# Mutating a minibinder against a DUF3574 protein

The target is a DUF3574 domain-containing protein from Alphaproteobacteria.

Target sequence: MRAVILAAAWLVLVAGTNASSAESAATSCQLINGKSMTQAELLFGRRIAGHGRVSDAQWSDFLLKEVTPRFPDGLTQLRAFGQWRDPDTGRITREPSFVVRIIAAETPETLARLTQISTAYRQRFHQQSVGLTLSTTCASF

Starting binder sequence: DAEEKYEELMEKYKDSIKKTSRVSLPKGGEYVLYYDKNGNALIIVLFREKDGKLVPSYVVDVPAAN

All structures and outcomes here are computed predictions, not assay measurements.

## Design 1: Y35F/N40D/I44V

Y35F/N40D/I44V alters strand 2, a loop and strand 3 of the starting binder, which has no reliable pose from which to read contacts. The predicted effect on binding is an improvement, and this design becomes the baseline.

D40 forms a salt bridge with target R122 and both packs against and hydrogen-bonds to target T119. V44 rests on target P108, L111 and A112, while F35 makes no lasting contact. Charge pairing and a compact nonpolar fit probably help, though no mutation is tested alone.

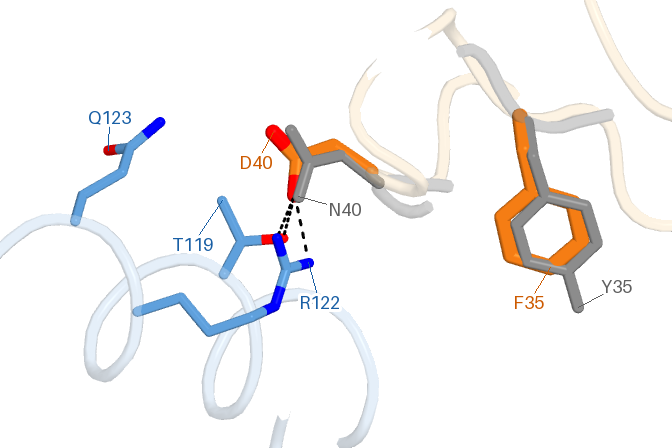
N40D and Y35F with target T119, R122 and Q123; old side chains are gray, new ones orange and target residues blue. Each close-up shows one of several predicted models, with close polar atoms joined by dashes; the text follows the consensus of the predictions, so the two can differ.

## Design 2: V44P/A65M/N66Q

V44P/A65M/N66Q replaces the valine on target P108, L111 and A112, along with A65, which makes a backbone hydrogen bond to target Q116, and N66, which grazes it. In the prediction, these mutations appear to compromise binding severely.

No reliable pose remains. Proline lacks a backbone NH and may disrupt strand 3, although the terminal mutations could contribute.

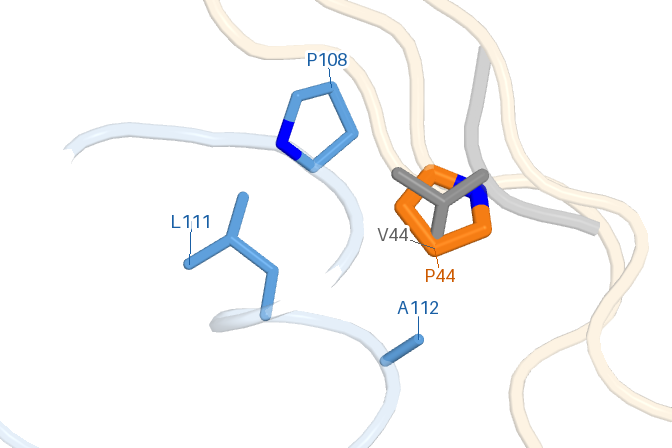
V44P with target P108, L111 and A112.

## Design 3: Y31Q/N38Y

Binder Y31, on strand 2, lies against target P108 and L111, and loop residue N38 makes a backbone hydrogen bond to target R122. For predicted binding, Y31Q/N38Y is harmful.

The binder's placement becomes uncertain. Losing the aromatic ring could explain this, as could adding bulk to the loop.

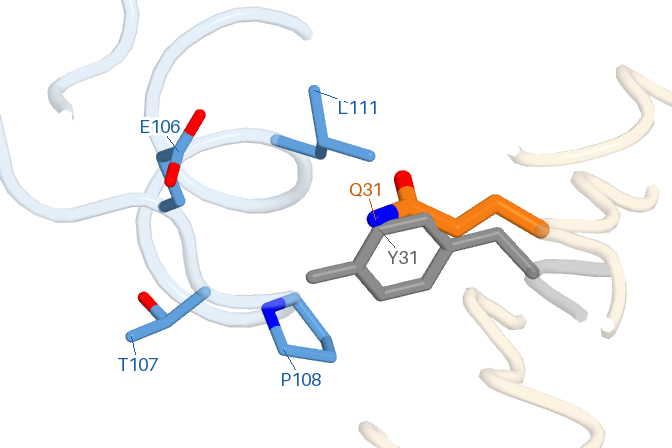
Y31Q with target E106, T107, P108 and L111.

## Design 4: A41S/V44Y

A41S/V44Y changes a loop alanine touching target T115 and the valine on target P108, L111 and A112. The variant is predicted to bind far less avidly than the baseline.

No dependable pose emerges. Tyrosine may be too large for the valine's place against the helix, and serine adds polarity to a packing contact.

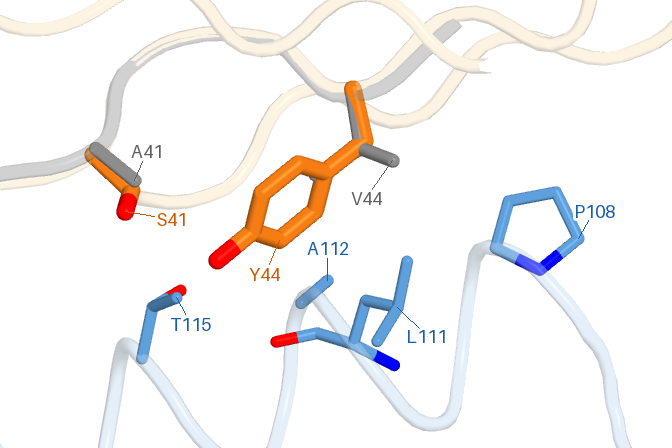
V44Y and A41S, laid onto the baseline pose, with target P108, L111, A112 and T115.

## Design 5: L46G/A65I

The next change, L46G/A65I, removes a strand 3 side chain touching target P108 and enlarges the residue whose backbone bonds to target Q116. Predicted binding is essentially unchanged, so neither mutation is kept.

G46 only brushes target P108. I65 retains the backbone bond and adds packing against target A112 and Q116, while binder Y31 gains a hydrogen bond to the backbone of target E106. Either these gains offset the loss or the leucine contributes little.

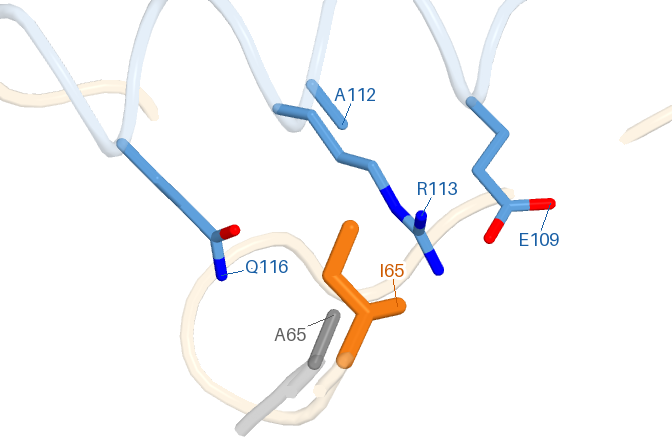
A65I with target E109, A112, R113 and Q116.

## Design 6: Y31Q

Y31Q alone removes the ring lying against target P108 and L111. The computed verdict is a probable impairment.

The pose is again unreliable, so design 3's decline does not require N38Y. A flexible, polar glutamine seems a poor substitute for a ring on this nonpolar patch.

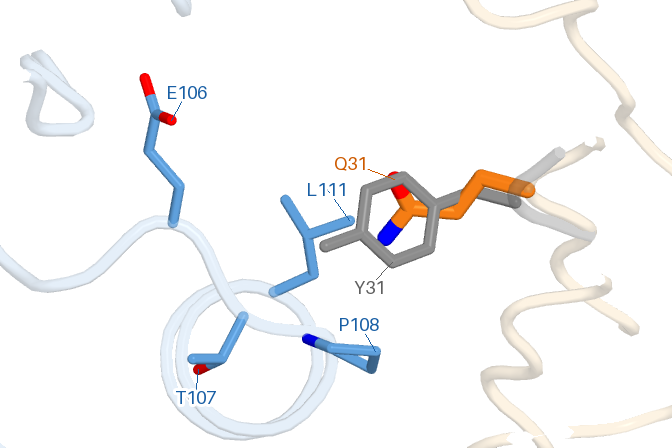
Y31Q with target E106, T107, P108 and L111.

## Design 7: D40P/L46E

D40P/L46E replaces the aspartate bonded to target T119 and R122 and the leucine on target P108. Judged against the baseline, the predicted effect is neutral, and the mutations are not kept.

The pose shifts, with P40 against target T115, Q116 and T119 and E46 scarcely reaching target P108. Binder L33 and F35 gain packing on target L111 and T115 respectively, and binder Y31 bonds to the backbone of target E106. Binder V60 leaves target A112, and binder V62 and A65 lose their backbone bonds to target Q116. The new contacts apparently compensate, even for the salt bridge.

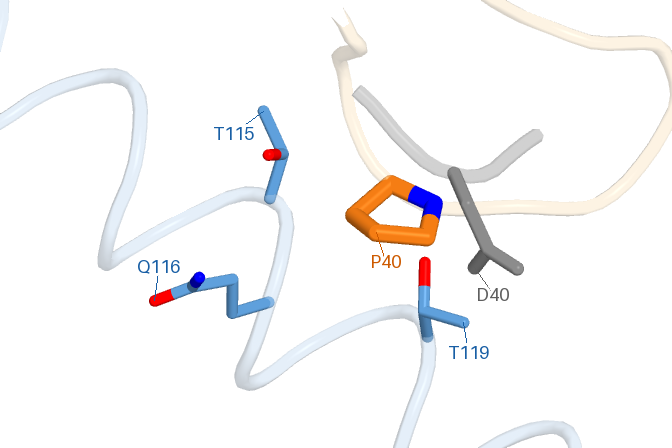
D40P, with the old binder laid onto the new pose, and target T115, Q116 and T119.

## Design 8: N38K/D40N/L46V

Binder N38 and D40 engage target R122, D40 also bonds to target T119, and L46 touches target P108. As modelled, N38K/D40N/L46V appears to weaken binding greatly.

No clear pose survives. Removing a negative charge and adding a positive one near the target arginine may be unfavorable, though L46V cannot be excluded.

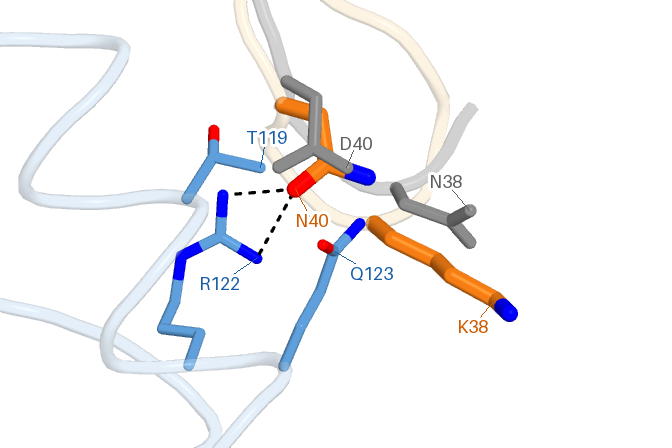
D40N and N38K with target T119, R122 and Q123.

## Design 9: D40T/V60E/A65H

D40T/V60E/A65H alters the partners of target R122 and Q116, plus a strand 4 valine that covers target P108, E109 and A112. For predicted binding, the combination is very harmful.

The binder cannot be placed reliably. E60 may be repelled by target E109, with the lost salt bridge possibly adding to the cost.

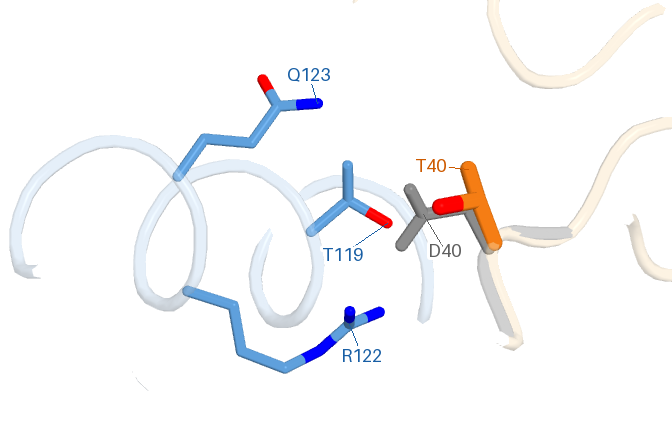
D40T, laid onto the baseline pose, with target T119, R122 and Q123.

## Design 10: D40W/A41L/L46F

D40W/A41L/L46F enlarges residues that contact target T119 and R122, T115, and P108, respectively. The variant is expected to bind much less avidly than the baseline.

Its pose is unresolved. Crowding is a plausible cause, perhaps where the small alanine meets the target helix.

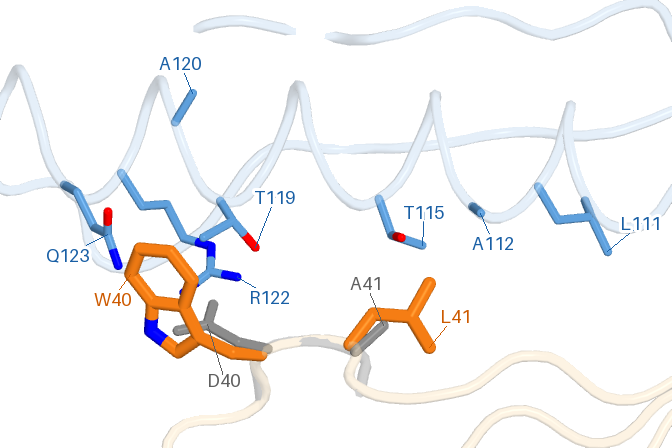
D40W and A41L, laid onto the baseline pose, with target residues including T115, T119 and R122.

## Design 11: L46Y/V62A

Binder L46 touches target P108, while loop residue V62 sits against target A112 and Q116 and makes a backbone hydrogen bond to the latter. The change is L46Y/V62A, and the predicted outcome is a steep decline.

There is no trustworthy pose. Alanine may leave a gap against the helix, or tyrosine may crowd position 46.

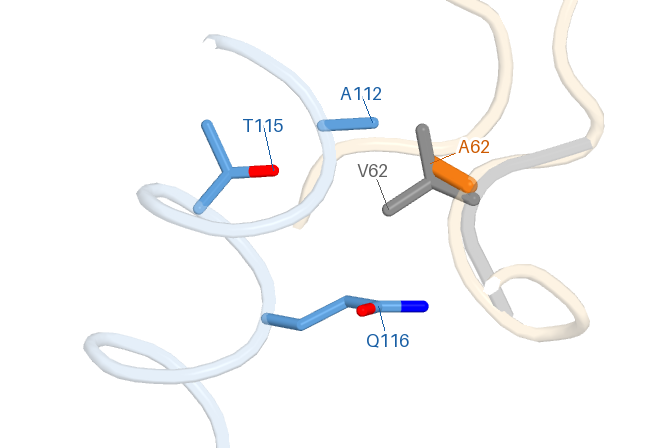
V62A, laid onto the baseline pose, with target A112, T115 and Q116.

## Design 12: S24P/Y31F

S24P/Y31F changes a strand 1 serine with no lasting target contact and removes the hydroxyl from the ring on target P108 and L111. The computed verdict is a probable improvement, and both mutations join the baseline.

F31 contacts target E106 and T107 as well as P108 and L111, while P24 still makes no stable contact. The less polar ring may sit better, or proline may stiffen the binder; the two effects are not separated.

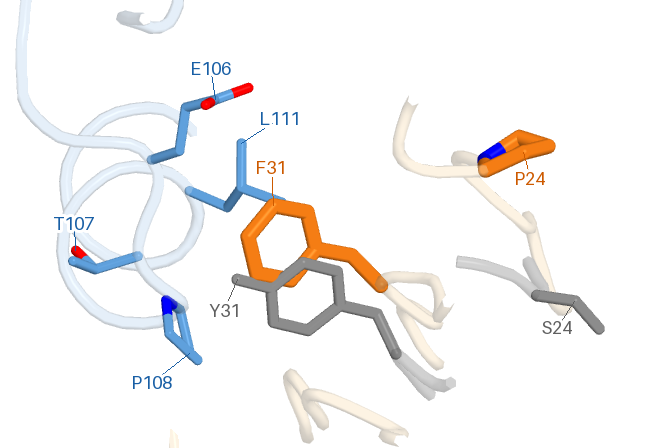
Y31F and S24P with target E106, T107, P108 and L111.

## Design 13: D40Q/L46W

D40Q/L46W neutralizes the partner of target T119 and R122 and enlarges the residue on target P108. Against the new baseline, the predicted effect is a large reduction in binding.

The pose becomes uncertain. Since design 7 tolerates losing the aspartate, tryptophan's bulk is a reasonable suspect, though glutamine may not compensate as proline might.

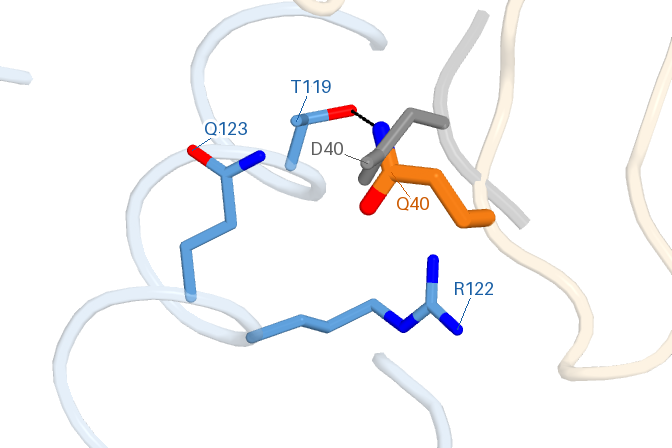
D40Q with target T119, R122 and Q123.

## Design 14: A41Q/A65L

A41Q/A65L lengthens the alanines that contact target T115 and Q116. In the prediction, the pair appears to compromise binding badly.

No convincing pose is found. Position 65 accepts isoleucine in design 5, so limited room at position 41 is the likelier explanation.

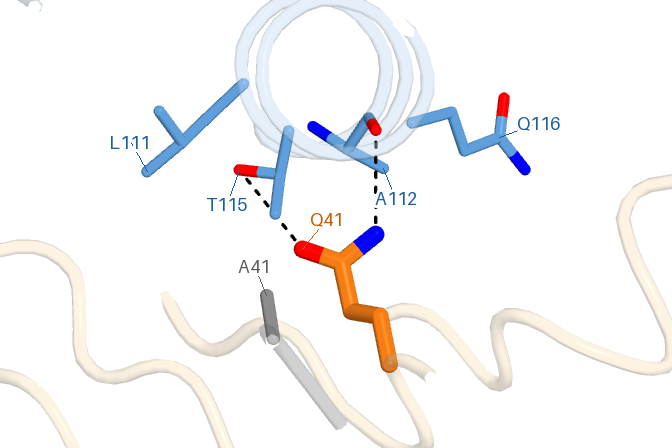
A41Q with target L111, A112, T115 and Q116.

## Design 15: Y58Q

Binder Y58, on strand 4, lies against target P108 and E109 and hydrogen-bonds to E109. For predicted binding, Y58Q is beneficial, and it enters the baseline.

Q58 keeps only the contact with target P108. The contacts do not explain the gain.

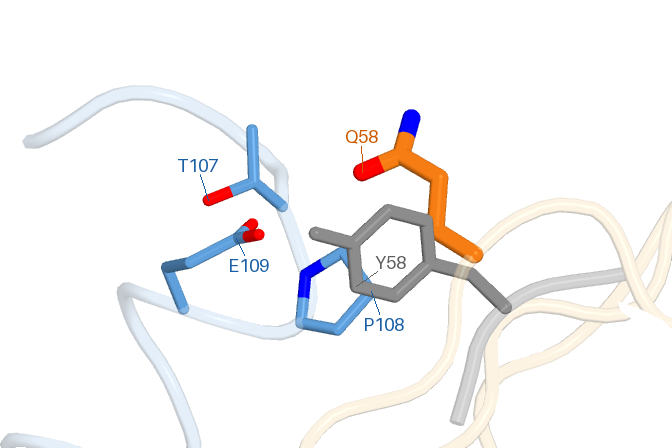
Y58Q with target T107, P108 and E109.

## Design 16: P24S/V44I/V62I

P24S/V44I/V62I restores the noncontacting serine and extends two valines, one on target P108, L111 and A112, the other on target A112 and Q116. The variant is predicted to bind far less avidly than the baseline.

It has no settled pose. Even one extra carbon may overfill either valine site, although losing the proline could also matter.

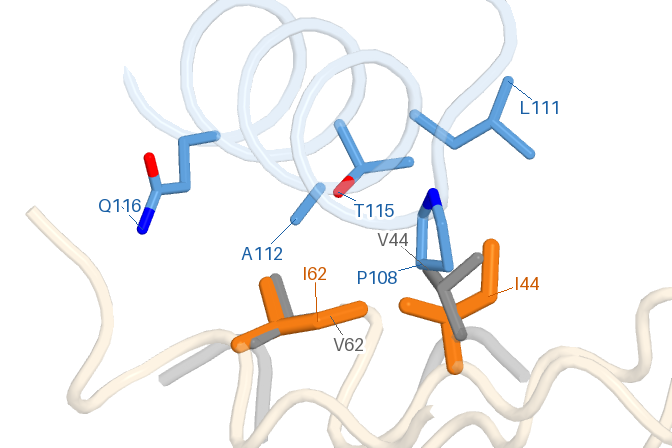
V62I and V44I with target P108, L111, A112, T115 and Q116.

## Design 17: P26T/V62D

The change P26T/V62D replaces a loop proline on target T136 and the valine on target A112 and Q116. The predicted outcome is a sharp decline.

T26 still touches target T136, but D62 loses both the packing and the backbone bond, and binder V60 loses target A112. This points to the charged aspartate as a poor fit for a nonpolar contact.

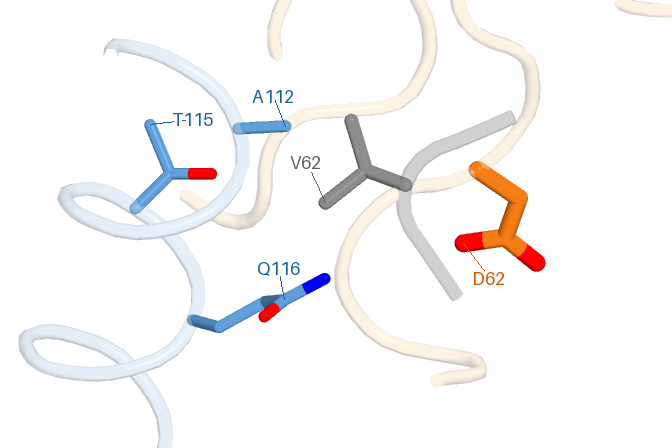
V62D with target A112, T115 and Q116.

## Design 18: L25H/D40Y/N66W

Binder L25, on strand 1, grazes target E106, D40 bonds to target T119 and R122, and terminal N66 now skims target R113. L25H/D40Y/N66W is computed to be a probable wash and is not kept.

H25 hydrogen-bonds to the backbone of target E106, which binder P26 now touches too. Y40 lies against target T119 and R122, and W66 reaches target P69, R70 and Q116. These gains seem to balance the loss of D40's polar bonds and A65's backbone bond to target Q116.

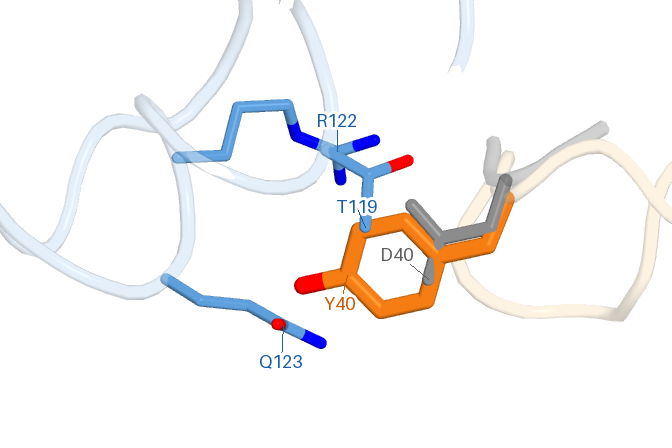
D40Y with target T119, R122 and Q123.

## Design 19: F31I/V44I

F31I/V44I replaces the ring spanning target E106, T107, P108 and L111 and the valine on target P108, L111 and A112. The predicted effect, relative to the baseline, is a large reduction in binding.

The pose shifts, I31 reaches only target L111, and binder P26 leaves target T136. I44 keeps the valine's partners, so the missing ring is the more visible cause, though added bulk at position 44 may help displace the binder.

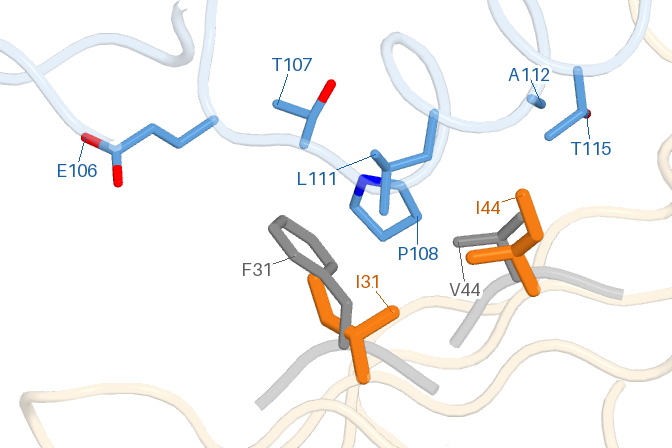
V44I and F31I with target E106, T107, P108, L111, A112 and T115.

## What the target favors

The best design is design 15, which carries S24P/Y31F/Y35F/N40D/I44V/Y58Q and is predicted to bind far better than the start.

Final binder sequence: DAEEKYEELMEKYKDSIKKTSRVPLPKGGEFVLYFDKNGDALIVVLFREKDGKLVPSQVVDVPAAN

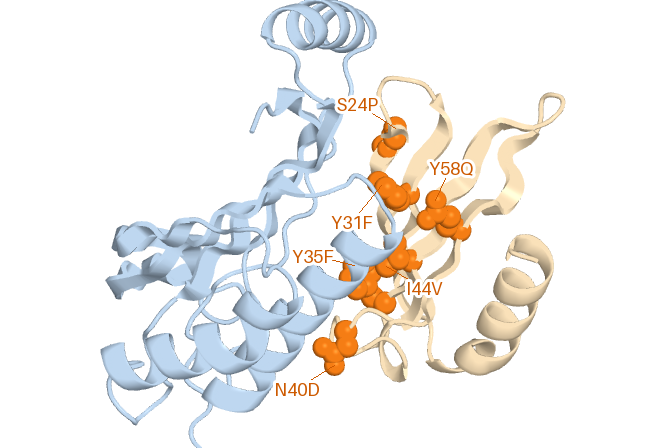
The final complex, with the target pale blue, the binder pale orange and side chains that differ from the start as orange spheres.

The predictions favor a closely fitted nonpolar surface over target P108, L111 and A112. On the binder, this means an aromatic ring at position 31, phenylalanine in the best design, and compact valines at 44, 60 and 62, with L33 also touching target L111. At position 58, glutamine is favored over tyrosine despite making fewer contacts.

Farther along the target helix, the favored binder sets a small A41 against target T115 and D40 against target T119 and R122. Backbone hydrogen bonds link binder N38 to target R122, and binder V62 and A65 to target Q116. The salt bridge appears replaceable: designs with proline or tyrosine at 40 hold level while gaining other contacts.

The predictions argue against losing the ring at 31, enlarging 41, replacing the valines at 44, 60 or 62, or placing an aromatic residue at 46. Apart from Y31Q, these warnings come from combined mutations, so each is an inference about the individual position.